Substitutions in a nanobody designed against a DUF3565 domain-containing protein

Target, a DUF3565 domain-containing protein from Hyphomicrobiales: MWRLVVEAPFEEDIELAVIDDEGIHALIFPCQRLSGGWANALTGEMLEVHPTHWRAWKMQRCDACDLH

Starting binder, a 125-residue nanobody: QVQLVESGGGSVQAGGSLRLSCAASGYTADISLLGWFRQAPGKEREGVAALLAGSGPTYYADSVKGRFTVSLDNAKNTVYLQMNSLKPEDTALYYCAAAMTSPPSSSSRSVSIYWGQGTQVTVSA

Predicted structure:
Amino acid sequence: MWRLVVEAPFEEDIELAVIDDEGIHALIFPCQRLSGGWANALTGEMLEVHPTHWRAWKMQRCDACDLH
Amino acid sequence: QVQLVESGGGSVQAGGSLRLSCAASGYTADISLLGWFRQAPGKEREGVAALLAGSGPTYYADSVKGRFTVSLDNAKNTVYLQMNSLKPEDTALYYCAAAMTSPPSSSSRSVSIYWGQGTQVTVSA
């Protein structure tokens, strides 16, 4: 279930979304809450995003998968 | 204009296989992630498989792990989804999606997300 972004935990992989009258507009990569804002969990880069809701990142990293 | 074009959908019996393709073109910023999403009638769109552009990790939904494989052909700017051991619950419209970030000219980066039109996958019992 989506929860309000103010409740988002720090330093955990999470899904971020804007939920508005047009629907749920989720980012498609895992994010993390940091003291300075929101970061892409895959790259560590800070993001210029204004989410309203969060939930736990549901997709699983595959350690044994072929990345090539 | 960014374009994502999916192909490879179709009908197959349970236990069968399909390979989806997504050709990406028209981008002017760095692609940070390419992935596959799906939506069945009456359900939310869900993530299926994704990879970080370059050599980063891959991600899978629990429901497809071990059956589906995402891969990238850099020479063709095409991402693939190999779907094996298909089940009726895999029936959905499958979308390719790309996340792109602005050039690094500040302390943070803007994100844009682009979606394809979708390709139907139907799995019969």

The site included a largely hydrophobic target loop at L27–P30, nearby L42, the E45–V49 loop and the stretch from R55 to H68. In the starting complex, binder L33, F37, A99, V111, I113 and W115 surrounded target L27–F29. Binder T58 and Y60 formed backbone hydrogen bonds with target C62 and Q60, and binder R109 did so with target M46 and E48. Numbering is sequential along each chain rather than by an antibody scheme.

All structures and effects reported here are model predictions, plausible but not verified by experiment. Each mutant was compared with the parent sequence, the best design at that point, and substitutions always refer to the binder.

Per the model, S108E in CDR3 moved binding neither up nor down. The serine had rested against target M46 and L47, whereas the glutamate lay against target E48, with no evident penalty for the like charges. The parent sequence was retained.

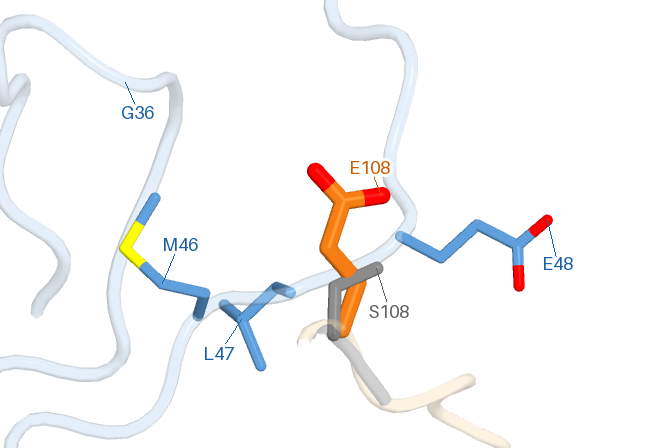
S108E beside target M46, L47 and E48, with the old side chain gray, the new one orange and target residues blue. These views use one predicted model apiece and draw its polar contacts as dashes; the description keeps to bonds found in a majority of the models.

Bearing L52I and P57M in CDR2 with A97D and S108Y in CDR3, the binder was predicted to bind less strongly. The original residues had met target L42, R61, I28 (only marginally) and M46–L47, respectively. The mutant could not be placed reliably and was discarded. A charge near hydrophobic target I28 may have been costly, but A97D was not tested alone.

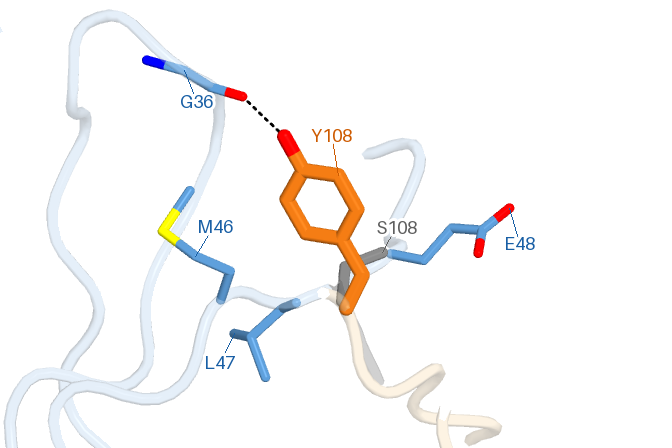
S108Y with target G36, M46, L47 and E48.

Introduced alone, S108I left the predicted affinity essentially conserved. The isoleucine kept the contacts with target M46 and L47 and also reached E48. This extra coverage brought no clear benefit, and the parent sequence stayed.

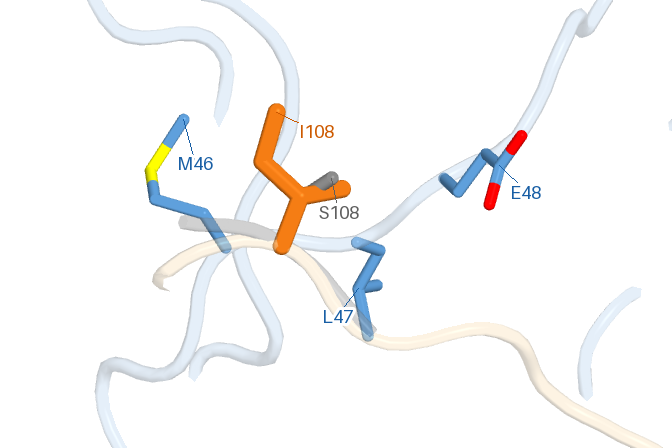
S108I with target M46, L47 and E48.

Modelled binding after L33T in CDR1 remained about level, and the substitution was not adopted. Leucine had touched target I28 and F29, while the smaller, more polar threonine reached only F29. Binder S108 and V111 lost contact with target L47 and L27, respectively, but binder T58 gained a hydrogen bond to the target C62 backbone, which may have compensated.

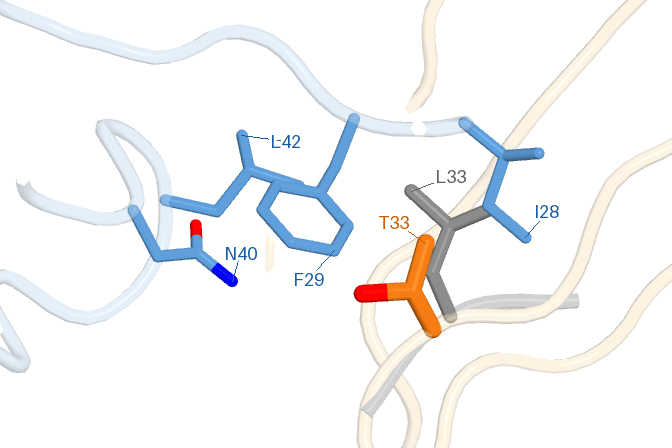
L33T with target I28, F29, N40 and L42.

With A50H in CDR2, the binder was expected to bind less strongly. Alanine had only grazed target M59, and the mutant yielded no dependable complex. A bulky, polar ring may not have fitted this space, and alanine was kept.

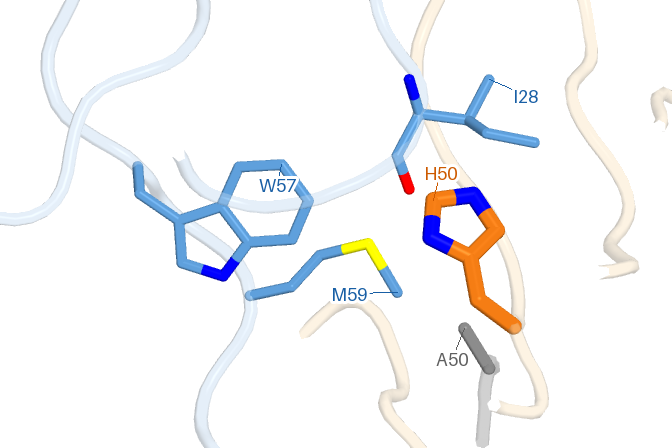
A50H with target I28, W57 and M59.

Introduced together, L52F and R109Y improved the predicted affinity. Binder F52 kept the leucine's contact with target L42 and added target F29, consistent with a larger ring filling a hydrophobic gap. Binder Y109 gave up the arginine's salt bridge to target E45, but still lay against that residue and kept the backbone bonds to target M46 and E48. Binder P57 and Y59 also gained contacts with target L42 and W57, respectively. The two contributions could not be separated, and the double mutant became the parent sequence.

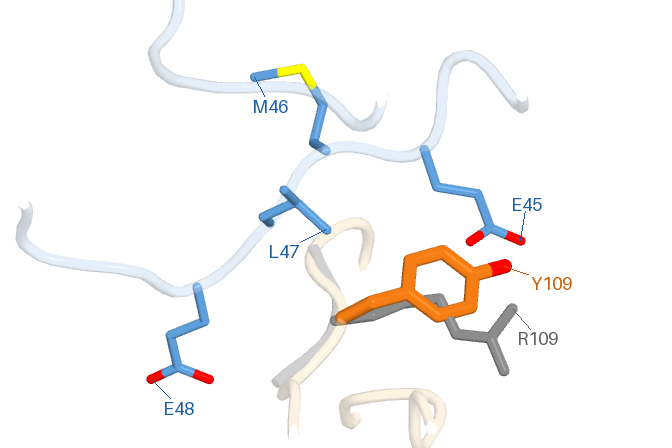
R109Y with target E45, M46, L47 and E48.

According to the model, Y109M moved binding downward. Tyrosine had covered target E45 while its backbone paired with the adjoining residues, and methionine gave no credible arrangement of the two proteins. Arginine and tyrosine both offer a flat, hydrogen-bonding end that methionine lacks, which may matter beside a glutamate. Tyrosine was retained.

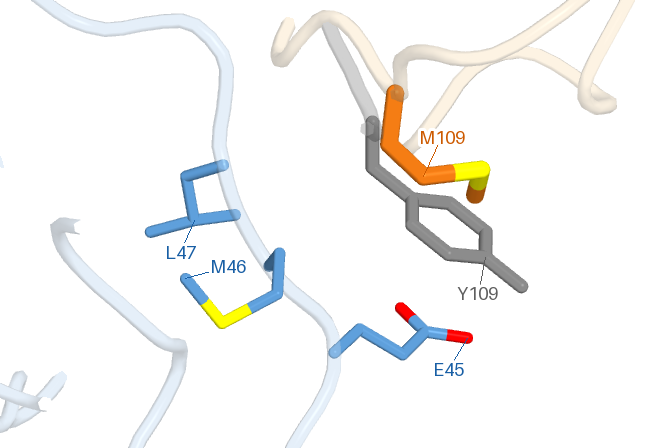
Y109M with target E45, M46 and L47.

Carrying Y59W in CDR2 and I113V in CDR3, the binder was predicted to bind less strongly. Tryptophan met the same target residues as tyrosine (P30, L42, W57, M59, Q60 and R61), and valine still touched target L27 and I28. Binder V111 even gained target L47. The contacts did not explain the decline, and the pair was dropped.

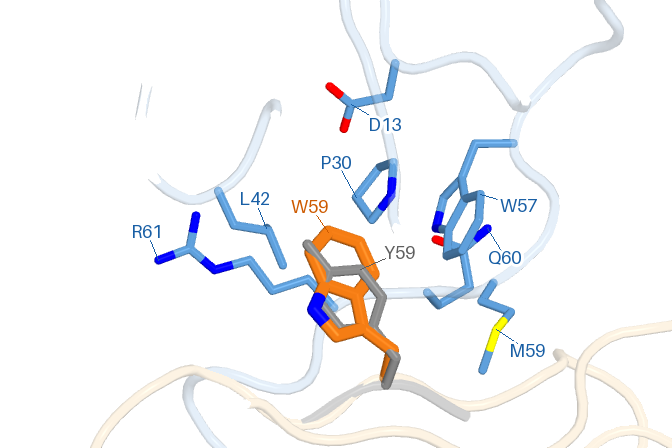
Y59W with target P30, L42, W57, M59, Q60 and R61.

On its own, P57N compromised the computed affinity and was not kept. Proline had sat against target L42 and R61, whereas asparagine merely brushed target R61 and D66. Binder Y59 lost target W57, although binder A97 gained target I28. A polar amide was probably a poor partner for the leucine and the hydrocarbon stem of the arginine.

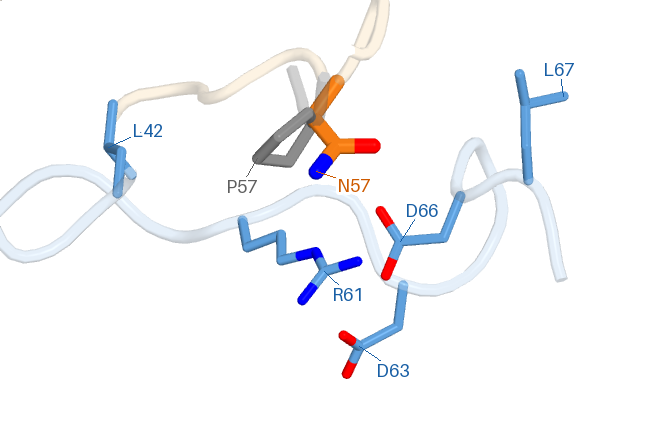
P57N with target L42, R61, D63, D66 and L67.

Predicted binding after S108R fell below that of the parent sequence, in which the serine now lay against target E48. The arginine instead contacted target V18 and H25 and formed salt bridges with target D20 and E22. Binder Y109 moved to the same patch, losing target E45 and its backbone bonds to M46 and E48. The positive charge appeared to draw CDR3 toward a competing acidic surface, and the mutant was set aside.

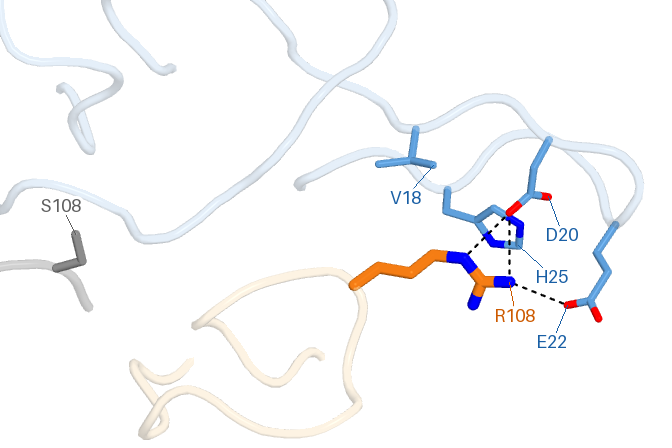
S108R with target V18, D20, E22 and H25, the old binder superimposed on the new pose.

Bearing P57Q and S110D, the binder bound less strongly in the model and had no well-defined position on the target. Proline had contacted target L42 and R61, and the CDR3 serine had hydrogen-bonded to target E48. Another amide at binder position 57 or an acid facing E48 could each have been responsible, and neither was carried forward.

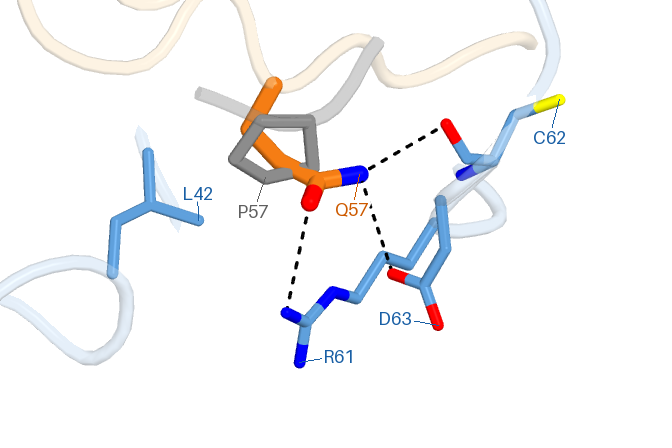
P57Q with target L42, R61, C62 and D63.

Introduced as a set, Y109R, S110T, V111F and I113Y severely compromised the predicted affinity. The original CDR3 residues had spanned target E45, M46 and E48 and the L27–F29 loop. No trustworthy complex was obtained, and the set was rejected. Arginine had been accommodated in the starting design, so crowding by the two new aromatic rings was a plausible, though unisolated, cause.

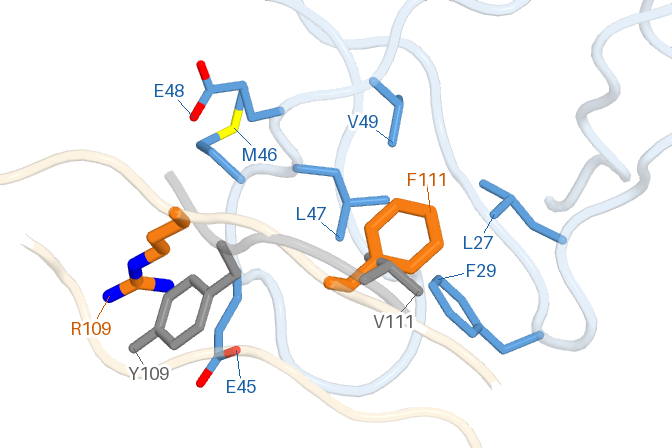
Y109R and V111F with target L27, F29 and E45–V49.

Per the model, T58L, T101I, S108L and I113V together moved binding upward. Binder L58 kept the backbone pairing with target C62 and traded the threonine's additional hydrogen bond for contacts with target C65 and L67. Binder I101 met target F29, where threonine had only skimmed target E45. Binder L108 extended from target E48 to M46 and L47, while binder V113 still touched target L27 and I28. Elsewhere, binder R45 gained a backbone hydrogen bond to target R55, and binder A97 and V111 reached target I28 and L47, respectively. Broader hydrophobic coverage probably helped, although no single substitution could be credited. All four entered the parent sequence.

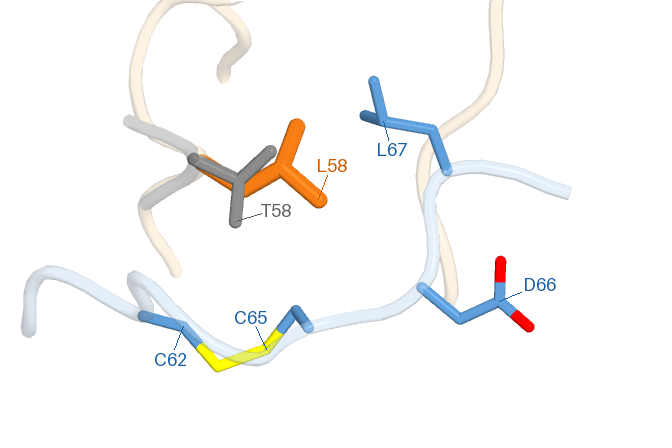
T58L with target C62, C65, D66 and L67.

With L108V, the binder was predicted to bind with about the same strength. The shorter valine lost target M46 and L47 and touched only E48, again suggesting that these contacts contributed little. Leucine remained in place.

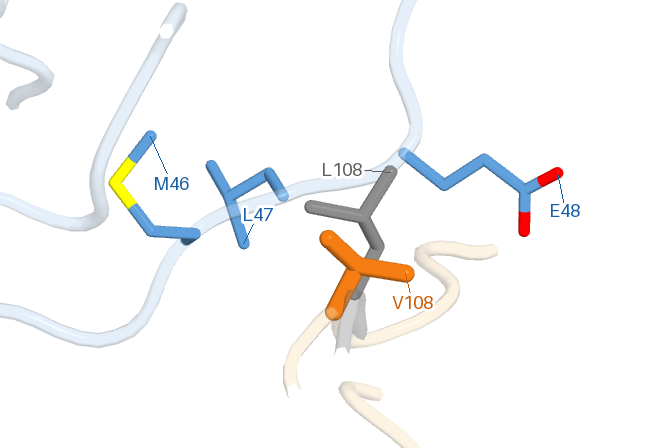
L108V with target M46, L47 and E48.

Introduced into this parent sequence, L33V improved the expected affinity and was carried forward. Valine kept both target I28 and F29, unlike the similarly sized threonine tested earlier in a different background. Binder E44 gained a hydrogen bond to the target M1 backbone, and binder L72 reached target L67. A smaller but still nonpolar side chain may have let the framework settle closer.

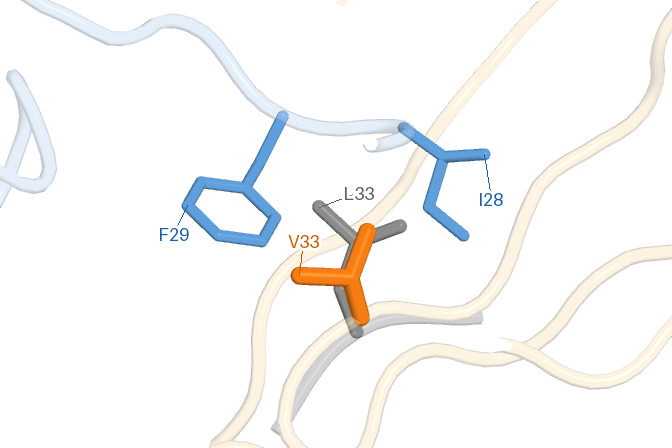
L33V with target I28 and F29.

Modelled binding after V33Y, P57A, L58I and L108I dropped sharply. Binder Y33 added target L42 to I28 and F29, while binder A57 lost L42 and kept only target R61. Binder I58 preserved the leucine's contacts, and binder I108 lost target M46. Binder F52, Y59 and D62 also separated from target F29, W57 and Q60, respectively. The large tyrosine may have displaced neighboring side chains, but its effect was not isolated. The mutant was discarded.

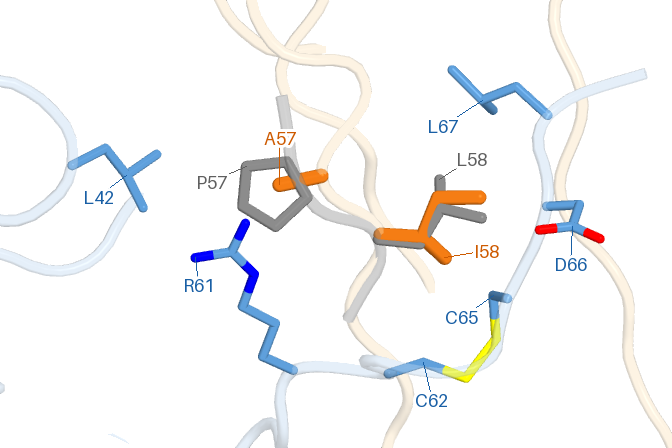
L58I and P57A with target L42, R61, C62, C65, D66 and L67.

Bearing L58S, A97S, A98L and V111F, the binder was predicted to bind far less strongly and could not be positioned with confidence. The leucine had covered target C65 and L67, both alanines had lain at or near target I28, and the valine had fitted among target L27, F29 and V49. Lost hydrophobic contact or added bulk could account for the result. V111F had now appeared in two large declines, though never alone, and none of the four was kept.

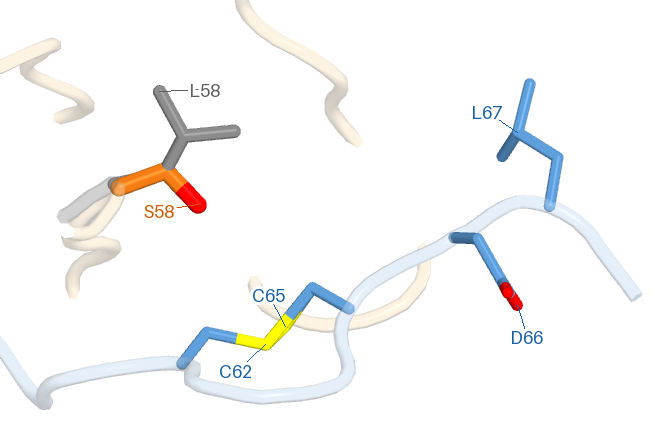
L58S with target C62, C65, D66 and L67.

As a single substitution, L58I roughly conserved the computed affinity. Isoleucine kept the backbone pairing with target C62 but no longer touched C65 or L67. Binder E44, L72 and L108 lost their contacts with target M1, L67 and L47, respectively. The backbone pairing may therefore have mattered more than the exact side-chain fit. The parent sequence was unchanged.

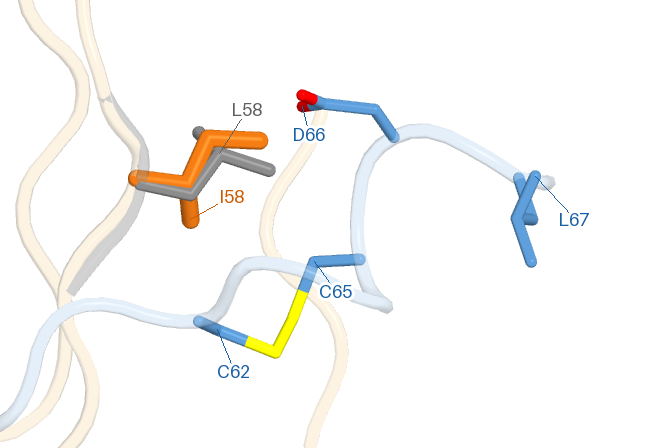
L58I with target C62, C65, D66 and L67.

In the model, P57I moved binding upward, and the substitution was adopted. Like proline, isoleucine contacted target L42 and R61. Binder A50 gained target M59, binder Y59 exchanged target L42 for P30, and binder D62 lost target Q60. Given the decline with asparagine, a larger nonpolar side chain appeared to suit this surface.

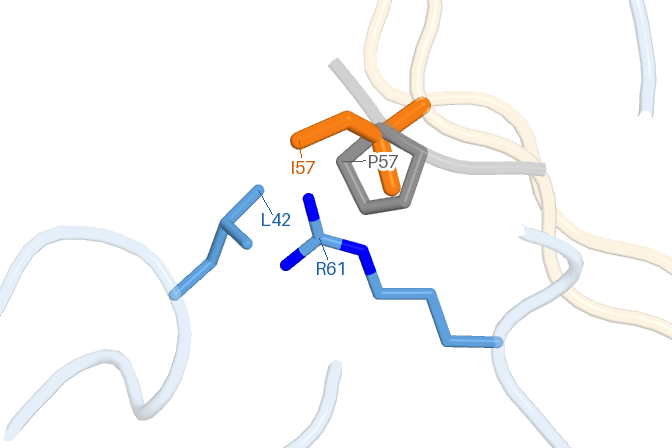
P57I with target L42 and R61.

This mutant was the best design overall, with a confidently modelled interface and predicted binding far better than that of the starting nanobody. It carried L33V, L52F, P57I, T58L, T101I, S108L, R109Y and I113V.

Final sequence: QVQLVESGGGSVQAGGSLRLSCAASGYTADISVLGWFRQAPGKEREGVAALFAGSGILYYADSVKGRFTVSLDNAKNTVYLQMNSLKPEDTALYYCAAAMISPPSSSLYSVSVYWGQGTQVTVSA

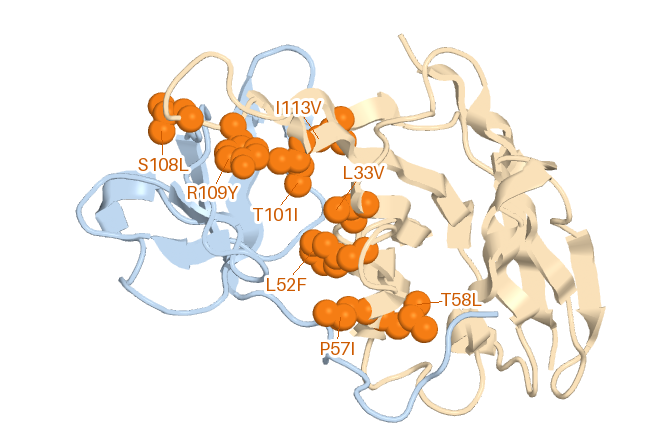
The final complex, with the target pale blue, the binder pale orange and side chains that differ from the start shown as orange spheres.

Overall, the predictions favored a hydrophobic enclosure of target L27–F29, flanked by two backbone pairings. Binder V33, F37, F52, A97, A99, I101, V111, V113 and W115 formed the enclosure, with compact nonpolar side chains at positions 33 and 111 and a ring at 52. One pairing joined binder positions 58 and 60 to target C62 and Q60, supported by isoleucine at 57, leucine or isoleucine at 58 and tyrosine at 59. The other joined binder Y109 to target M46 and E48, with binder S110 also bonding to E48. Binder E44 supplied a salt bridge to target R55, while position 108 tolerated serine, glutamate and aliphatic residues.

Single substitutions argued against histidine at binder position 50, asparagine at 57, arginine at 108 and methionine at 109. With less certainty, because they were tested only in combinations, the predictions also disfavored large aromatic residues at 33, 111 and 113, tryptophan at 59 and aspartate at 97 or 110.